User: I have a nanobody designed against NAD(P)H dehydrogenase (quinone) from Geobacter sulfurreducens. How does it sit on the target?

Target: MNVLIVYYSMYGHIHRMAEAVAEGVREVPGAEAVLRRVPETLSPDVLEKMGAVEPQKAFAHIPVATVDELASADAIIFGTPTRFGNMCGQMRQFLDATGGLWVKGSLVGKAAGVFTSSATQHGGQESTILTFHTFLLHQGMVIVGLPYAFAGQTRIDEITGGSPYGASTIAGGQGERLPSENDLAGARFQGRYVAQIAAKLNG

Starting nanobody: QLQLVESGGGLVQAGGSMRLSCAASRNIIRYSMGWHRQAPGKQRELVAKIDGDSTYYADSVKGRFTISRDNTKNTVYLQMNSLKVEDTAVYYCAASLPFDDDFYWGQGTQVTVSS

Predicted complex (target, then binder):
């Protein structure tokens, strides 16, 4: 069983969450996690001015996804930073190319989840995940969230990501906050849970 | 598009003081503003940030460095006192919005602290 994790990461926070999601997927017997980045849309000059070139070296080795790879996966987990409470443009442009998959019904019935990051604790994490779900439903996918069976979901003793809609992390206004242990635990739980649901659906 | 230009770096003796400035191309009142530094062979690290009236400092500079901003001049400052040789680095100004994990960098200014 193949679980594809398709993400965009500017400075590495989503990449670290994606690694944790992959760890969770691999906890399920017979499940394999495959990491893919979506294509970049910004020019090299813009990336340099944004300070993104050096941080991206840490995950430059992750292959870029093709649209056809979505059809071959048993389940798909998408990761995106927030942009004004929505998915990033890089992810949106990749998904805009899925019209052929829609015509064929290639994604119908596949389990899918979403995880995200924001700069601040109230930075639109939940709206980003919920608005992403509209794409999943248009493709006929089965939405899988992050259930309250994940005990870290109810913590109030630290700044932490999370939501019943999917995992998240909070990067800080200067990107200074790496995903916390609780943020990563939520990502692992989501990865395991999506893989468990996908195994049941394939059965 | 927000542009940032650092100035004020140079050579200073240990124990001395220096003030860095970061001029922004537009109003910065809603941005998180920060100073980062990168010493030779090391990764870039956050030194100080200012979000509205809230400030943060790395432990290595607490009590010695002060970040401030003048929104009327679209400028952020880093006052560096009691400088140490280990403060030698390229200092970068960075800006971001609270609901976005992208940010904008300046080109950097060199600070060299001699013993």
């Amino acid at each position: 069983m193949n679980v594809l994790i398709v993400y965009y990461s500017m400075y590495g926070h989503i990449h670290r969450m994606a690694e944790a999601v992959a760890e969770g997927v691999r906890e399920v017997p017979g499940a394999e996690a495959v990491l893919r980045r979506v294509p970049e849309t910004l020019s090299p000059d813009v990336l340099e001015k944004m300070g993104a070139v050096e941080p991206q070296k840490a995950f430059a080795h992750i292959p870029v996804a093709t649209v056809d790879e979505l059809a071959s996966a048993d389940a798909i987990i998408f990761g995106t930073p927030t942009r004004f409470g929505n998915m990033c443009g890089q992810m949106r442009q990749f998904l805009d190319a899925t019209g052929g998959l829609w015509v064929k019904g290639s994604l119908v019935g596949k389990a899918a989840g979403v995880f995200t990051s924001s700069a601040t604790q109230h930075g639109g994490q939940e709206s980003t995940i919920l608005t992403f779900h509209t794409f999943l439903l248009h493709q006929g996918m089965v939405i899988v969230g992050l259930p309250y069976a994940f005990a870290g979901q109810t913590r109030i003793d630290e700044i932490t990501g999370g939501s019943p809609y999917g995992a998240s992390t909070i990067a800080g206004g200067q990107g200074e906050r790496l995903p916390s242990e609780n943020d990563l635990a939520g990502a692992r739980f989501q990865g395991r849970y999506v893989a468990q649901i996908a195994a049941k659906l394939n059965g | 598009q927000l542009q940032l230009v650092e100035s004020g770096g140079g050579l200073v003796q240990a124990g001395g003081s220096m003030r860095l400035s970061c001029a922004a191309s537009r109003n910065i009142i809603r941005y998180s503003m920060g100073w980062h530094r990168q010493a030779p062979g090391k990764q870039r690290e956050l030194v100080a940030k200012i979000d509205g009236d809230s400030t943060y400092y790395a432990d290595s500079v607490k009590g010695r460095f002060t970040i401030s901003r003048d929104n009327t001049k679209n400028t952020v400052y880093l006052q560096m006192n009691s400088l140490k040789v280990e403060d030698t680095a390229v200092y970068y100004c960075a800006a971001s919005l609270p609901f976005d994990d992208d940010f904008y960098w300046g080109q950097g200014t060199q600070v060299t602290v001699s013993s």

Model: Every structure and outcome here is computed, and none is measured. Numbering runs sequentially along each chain, without an antibody scheme, and residues belong to the nanobody unless I assign them to the target.

Ser32 and Gly34 in CDR1 and framework His36 hydrogen-bond to Gln174 in a target loop. Framework Leu46 and CDR2 Lys49 rest against that loop, with Lys49 forming a salt bridge to target Glu176. CDR3 spreads over target Tyr11, Arg83, Phe84 and Thr120, while framework Trp105 meets a helix at target Met50.

User: What happens with isoleucine in place of Ala94 and lysine in place of Asp101?

Model: This variant is predicted to bind far more weakly, so the starting design remains the incumbent, the best so far. In CDR3, Ala94 only grazes target Gln174, while Asp101 forms a salt bridge with target Arg83 and a hydrogen bond with target Ser117. Lysine may repel the arginine, but the variant has no reliable pose, and either change could be responsible.

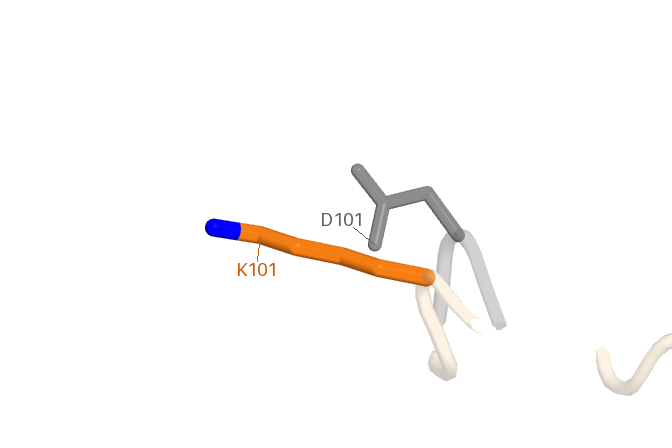
Lysine in place of Asp101, with the old binder overlaid on the new pose: the old side chain is gray, the new one orange, and target residues, otherwise blue, are too distant to draw. Here and below, any dashes link polar atoms that lie close in one sampled model; a bond that most other predictions lack is treated as absent in the text.

User: What about serine in place of Gly34 and tryptophan in place of Phe103?

Model: The pair is predicted to destabilize the complex greatly and is dropped. Gly34 makes a backbone hydrogen bond to target Gln174, and CDR3 Phe103 lies against target Tyr11 and Gln174. Both replacements add bulk, so crowding is plausible, though no dependable pose shows it.

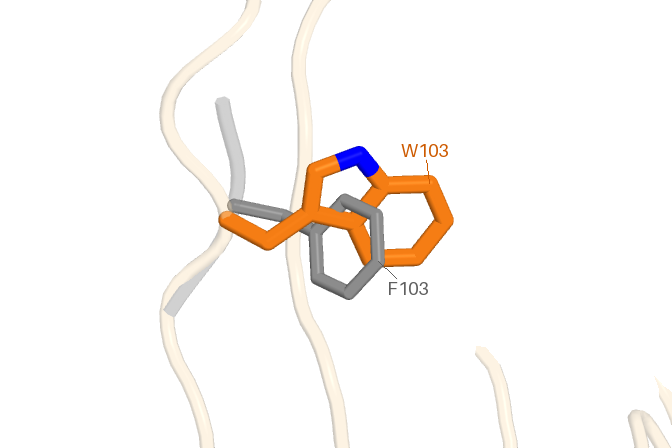
Tryptophan in place of Phe103, with the old binder overlaid on the new pose and no target residue near enough to draw.

User: And leucine in place of Gly34, alone?

Model: Predicted binding is far weaker, and the incumbent stays. This change alone leaves the nanobody without a convincing placement. Position 34, beside target Gln174, may lack room for a side chain or need glycine's backbone flexibility.

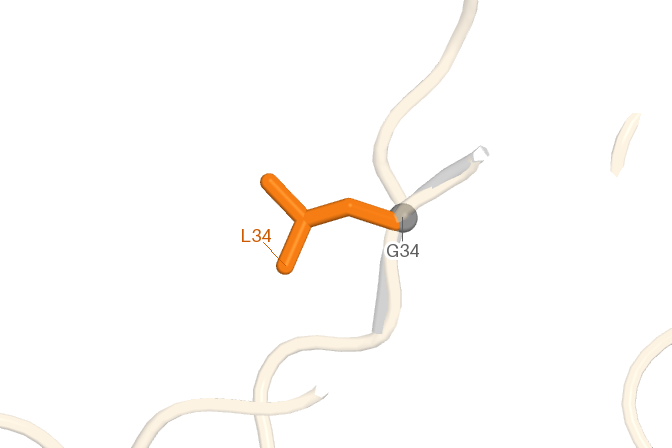
Leucine in place of Gly34, with the old binder overlaid on the new pose and no target residue within drawing range.

User: What does alanine in place of Asp100 do?

Model: It is predicted to stabilize the complex, and this variant becomes the incumbent. Asp100 in CDR3 rests against target Arg83, which alanine hardly reaches. Neighboring Phe99 gains a backbone hydrogen bond with target Phe84 and loses its bond to target Thr82, while Pro98 loses its bonds to target Thr120. The benefit may come from the loop resettling.

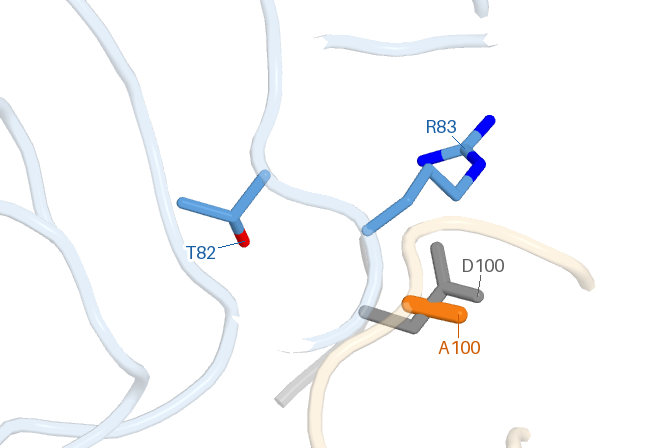
Alanine in place of Asp100, with target Thr82 and Arg83.

User: How about proline in place of Phe99, aspartate in place of Ala100 and methionine in place of Phe103?

Model: This variant is predicted to bind more tightly, and all three changes carry forward. Pro99 bonds backbone to backbone with target Ala119, where Phe99 pairs with target Phe84. The restored Asp100 lies against target Arg83 and Phe84. Met103 keeps the packing against target Tyr11 and Gln174 and regains a backbone hydrogen bond to that tyrosine, while Tyr104 picks up target Met50. Proline may stiffen the loop and flexible methionine may fit more easily, but no change can take the credit alone.

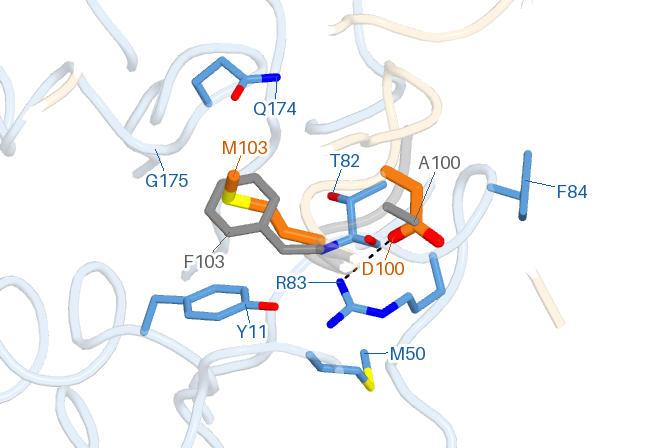
Methionine in place of Phe103 and aspartate in place of Ala100, with target Tyr11, Arg83, Phe84 and Gln174.

User: What comes of alanine in place of Ser96 and glycine in place of Asp101?

Model: Predicted binding is about the same, so the incumbent stays. Alanine gives up Ser96's hydrogen bond to the backbone of target Gly173, and glycine gives up the salt bridge to target Arg83. Pro98 and Pro99 lose some packing, while Asp100 gains a hydrogen bond to target Thr82. The contacts do not explain why these losses cost so little.

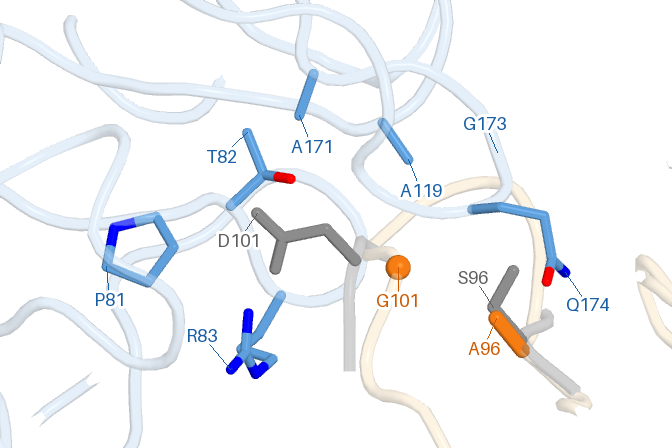
Glycine in place of Asp101 and alanine in place of Ser96, with target Arg83, Ala119, Gly173 and Gln174.

User: And methionine in place of Asp100?

Model: The change is predicted to destabilize the complex and is not kept. Methionine touches target Arg83 and Phe84, just as aspartate does. Pro98 loses target Thr120, though other contacts appear, including Asp102 against target Met10. Losing a negative charge near arginine cannot be the whole explanation, since alanine is favored earlier; methionine's length or the altered loop may matter.

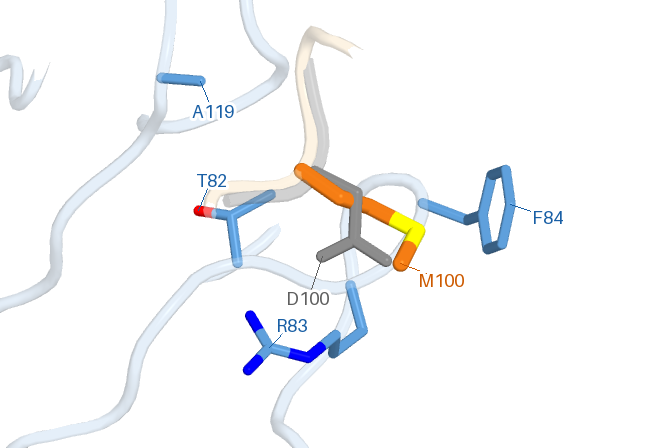
Methionine in place of Asp100, with target Thr82, Arg83, Phe84 and Ala119.

User: What about threonine in place of Gly34?

Model: This variant is predicted to bind far more weakly, so glycine stays. The incumbent's Gly34 only brushes target Gln174, yet threonine leaves no trustworthy pose. As with leucine, this suggests that glycine's value lies in its size or flexibility.

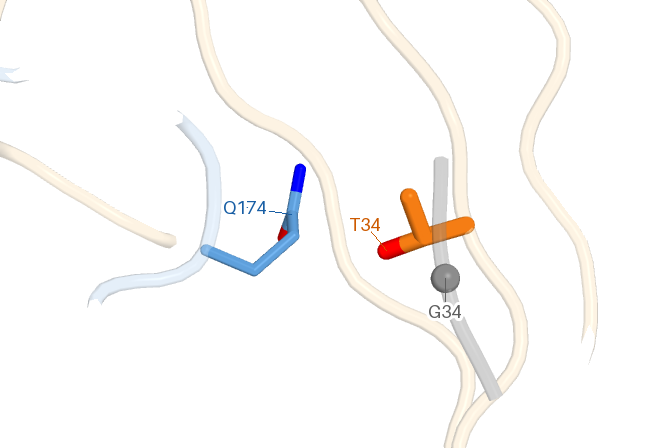
Threonine in place of Gly34, with target Gln174.

User: How do serine in place of Gly34, isoleucine in place of Asp101 and leucine in place of Met103 fare?

Model: They are predicted to destabilize the complex severely, and none is kept. No reliable pose emerges. Isoleucine cannot reproduce Asp101's salt bridge to target Arg83, and branched leucine may fit differently against target Tyr11. Losing Gly34 could be enough, though this variant does not isolate it.

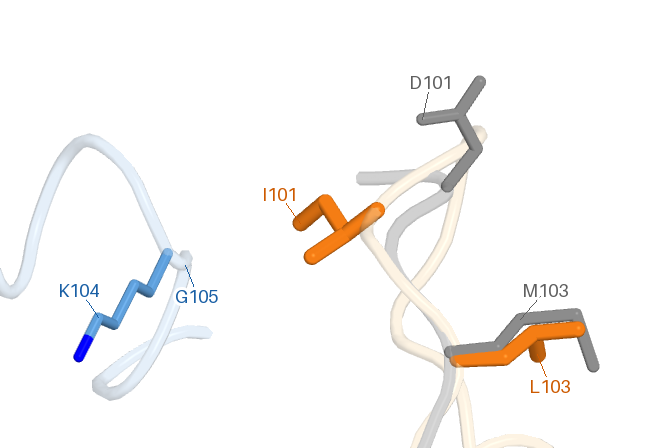
Isoleucine in place of Asp101 and leucine in place of Met103, with the old binder overlaid on the new pose and target Lys104 and Gly105 drawn.

User: What does glutamate in place of Pro99 do?

Model: It leaves predicted stability essentially unchanged, and proline stays. Glutamate moves the backbone hydrogen bond from target Ala119 to target Phe84 and leans on that residue instead of target Gly123. Pro98 and Tyr104 lose packing. The loop seems to have alternative seatings of similar merit.

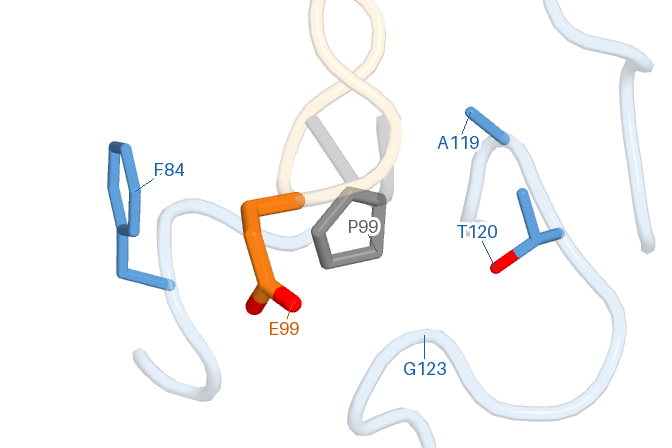
Glutamate in place of Pro99, with target Phe84, Ala119, Thr120 and Gly123.

User: And serine in place of Met33 with glutamine in place of Asp101?

Model: Together they are predicted to stabilize the complex, giving a new incumbent. Position 33 in CDR1 scarcely meets target Gln174 before or after. Gln101 trades the salt bridge to target Arg83 for hydrogen bonds to the backbones and side chains of target Thr82 and Ser117, and it nestles against target Ser118 and Ala119. Pro99 shifts to target Phe84. Glutamine's longer reach and its amide, which both donates and accepts hydrogen bonds, may suit this polar site, although Ser33 could also contribute.

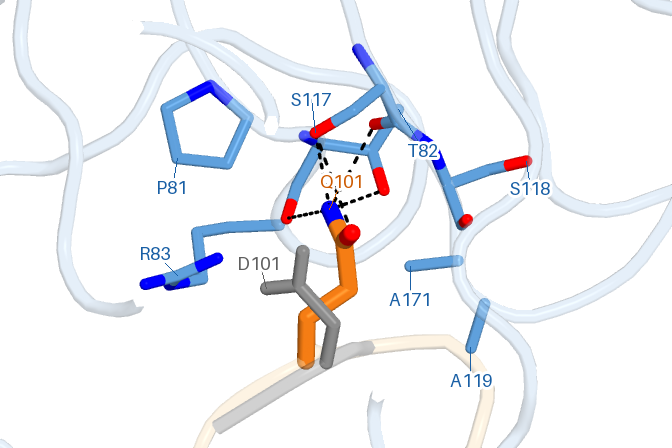
Glutamine in place of Asp101, with target Thr82, Arg83, Ser117, Ser118 and Ala119.

User: What about tyrosine in place of Lys49, tyrosine in place of Met103 and glycine in place of Tyr104?

Model: Much weaker binding is predicted, and the incumbent holds. Tyr49 still touches target Gln174 but cannot form the salt bridge to target Glu176, which Leu46 also loses hold of. Gly104 gives up the packing against target Met50, and Pro99 leaves target Phe84. Tyr103 keeps methionine's contacts, so the lost charge and packing seem the likelier causes.

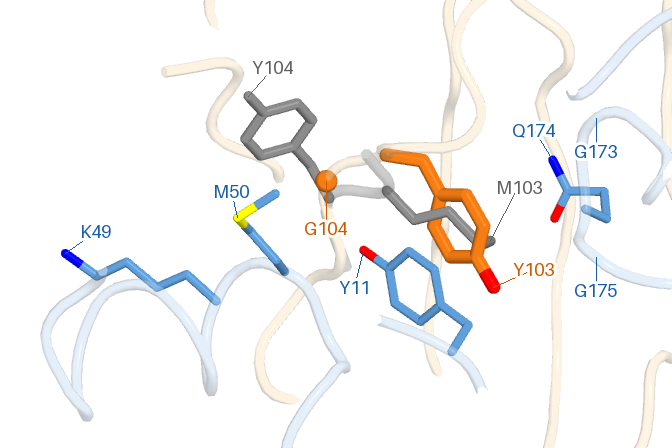
Tyrosine in place of Met103 and glycine in place of Tyr104, with the target's Tyr11, Lys49, Met50 and Gln174.

User: And asparagine in place of Gly34, leucine in place of Lys49 and tryptophan in place of Tyr104?

Model: This set is predicted to destabilize the complex greatly and is discarded. Leucine lacks Lys49's charge for pairing with target Glu176, tryptophan enlarges the ring beside target Met50, and asparagine adds a side chain near target Gln174. Without a credible pose, any of these explanations remains tentative.

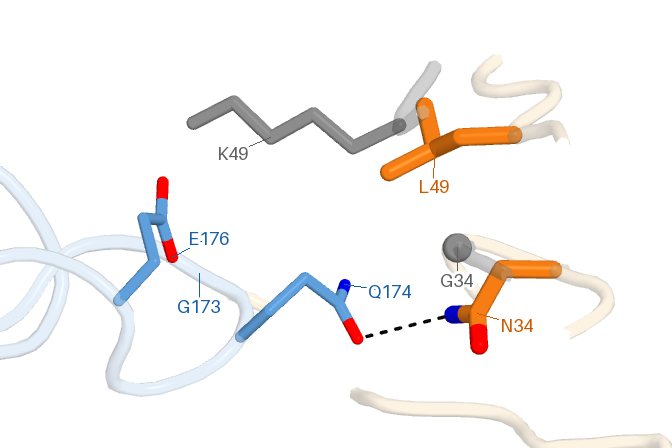
Leucine in place of Lys49 and asparagine in place of Gly34, with target Gly173, Gln174 and Glu176.

User: What happens with aspartate in place of Ser32, tyrosine in place of Gln101 and leucine in place of Asp102?

Model: The variant is predicted to bind about as tightly as the incumbent, which stays. Asp32 preserves serine's hydrogen bonds to target Gln174 but brings a like charge near target Glu176. Tyr101 exchanges glutamine's hydrogen bonds for broad packing that includes target Tyr11, His13 and Ala171. Leu102 loses the salt bridge to target Arg83 but still touches it, along with target Met10 and Met50. Added packing may offset the lost polar interactions.

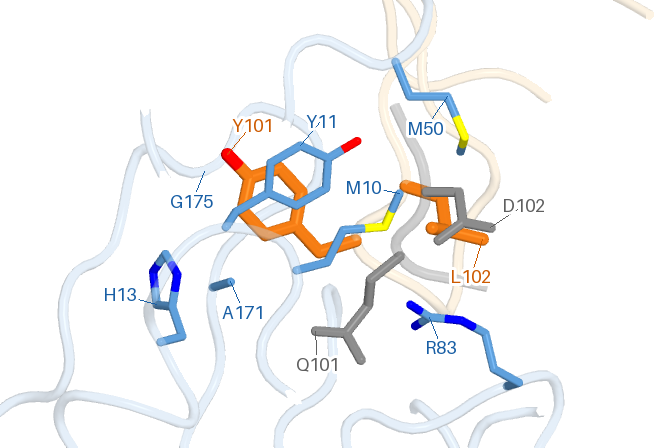
Tyrosine in place of Gln101 and leucine in place of Asp102, with target Met10, Tyr11, His13, Met50 and Arg83.

User: How about arginine in place of Lys49, isoleucine in place of Pro98 and phenylalanine in place of Tyr104?

Model: This variant is predicted to bind more weakly and is set aside. Arginine keeps the salt bridge to target Glu176 but no longer packs against it. Ile98 meets target Ala119 more fully than proline does, and Phe104 retains target Met50. However, unchanged Trp105 loses its hydrogen bond and packing with that methionine, which may account for the decline.

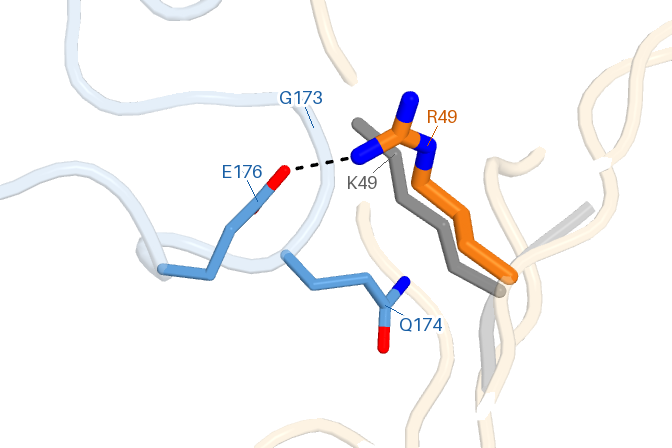
Arginine in place of Lys49, with target Gly173, Gln174 and Glu176.

User: And methionine in place of Pro98?

Model: No appreciable change in stability is predicted, so proline remains. Pro98 only skims the target, whereas methionine reaches target Thr120 and Gly173. Meanwhile, Pro99 moves its backbone bonding from target Phe84 to target Ala119 and Thr120, and Gln101 loses its bond to the backbone of target Thr82. Gains and losses appear to cancel.

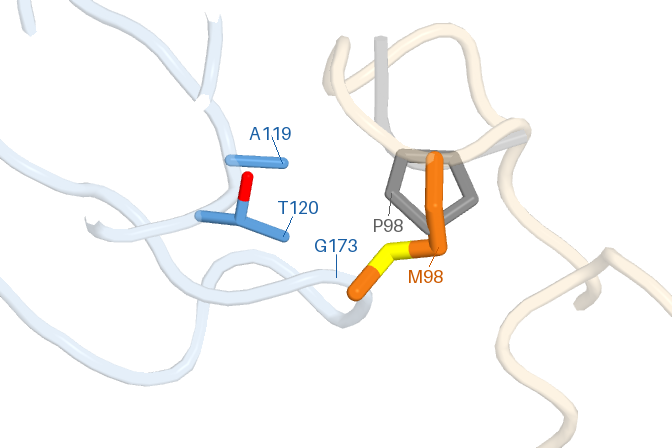
Methionine in place of Pro98, with target Ala119, Thr120 and Gly173.

User: What about glutamine in place of Gly34 and phenylalanine in place of Gln101?

Model: The variant is predicted to bind far more weakly, and the incumbent stands. No convincing placement emerges. Phenylalanine's ring cannot make glutamine's hydrogen bonds to target Thr82 and Ser117, but tyrosine is tolerated there in another combination, so suspicion falls more on replacing Gly34.

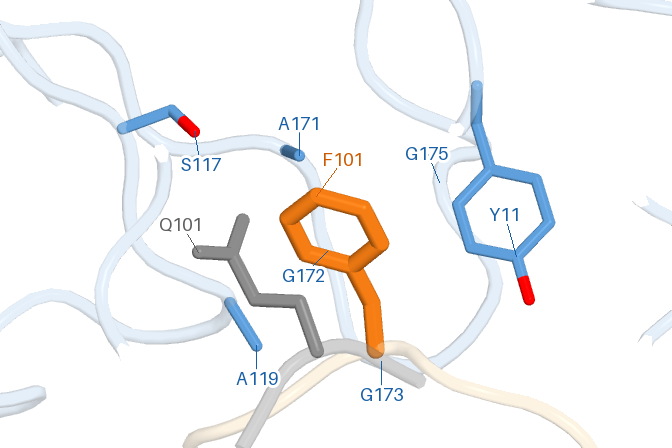
Phenylalanine in place of Gln101, with target Tyr11, Ser117, Ala119 and Ala171.

User: Which design ranks highest overall?

Model: It is the variant with serine in place of Met33, proline in place of Phe99, glutamine in place of Asp101 and methionine in place of Phe103. It is predicted to bind far more tightly than the start, with moderate confidence in its modelled interface.

Its sequence: QLQLVESGGGLVQAGGSMRLSCAASRNIIRYSSGWHRQAPGKQRELVAKIDGDSTYYADSVKGRFTISRDNTKNTVYLQMNSLKVEDTAVYYCAASLPPDQDMYWGQGTQVTVSS

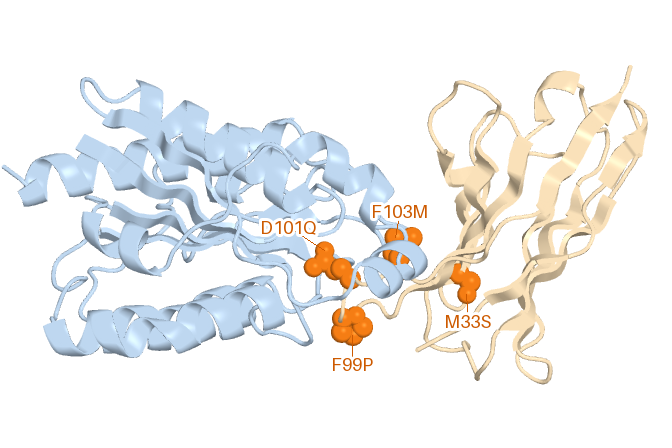
The whole final complex, with the target pale blue, the binder pale orange and side chains that differ from the start as orange spheres.

User: What does this target want from a binder?

Model: The predictions favor surrounding target Gln174 with hydrogen-bonding side chains at 32 and 36, hydrophobic Leu46, and Lys49 paired with target Glu176. Most clearly, they favor glycine at 34: every variant replacing it fares far worse, including leucine and threonine alone.

In CDR3, the favored combination has Pro99 against target Phe84, Asp100 and Asp102 beside target Arg83, Gln101 bonding to target Thr82 and Ser117, and Met103 against target Tyr11. Aromatic Tyr104 and Trp105 cover target Met50. Positions 98, 99 and 101 allow some variety, and a negative charge at 101 appears dispensable.

The predictions argue against any side chain at 34 and against methionine at 100. Less certainly, because the changes come in groups, they also disfavor lysine at 101, removing the positive charge at 49, and loosening the aromatic packing on target Met50.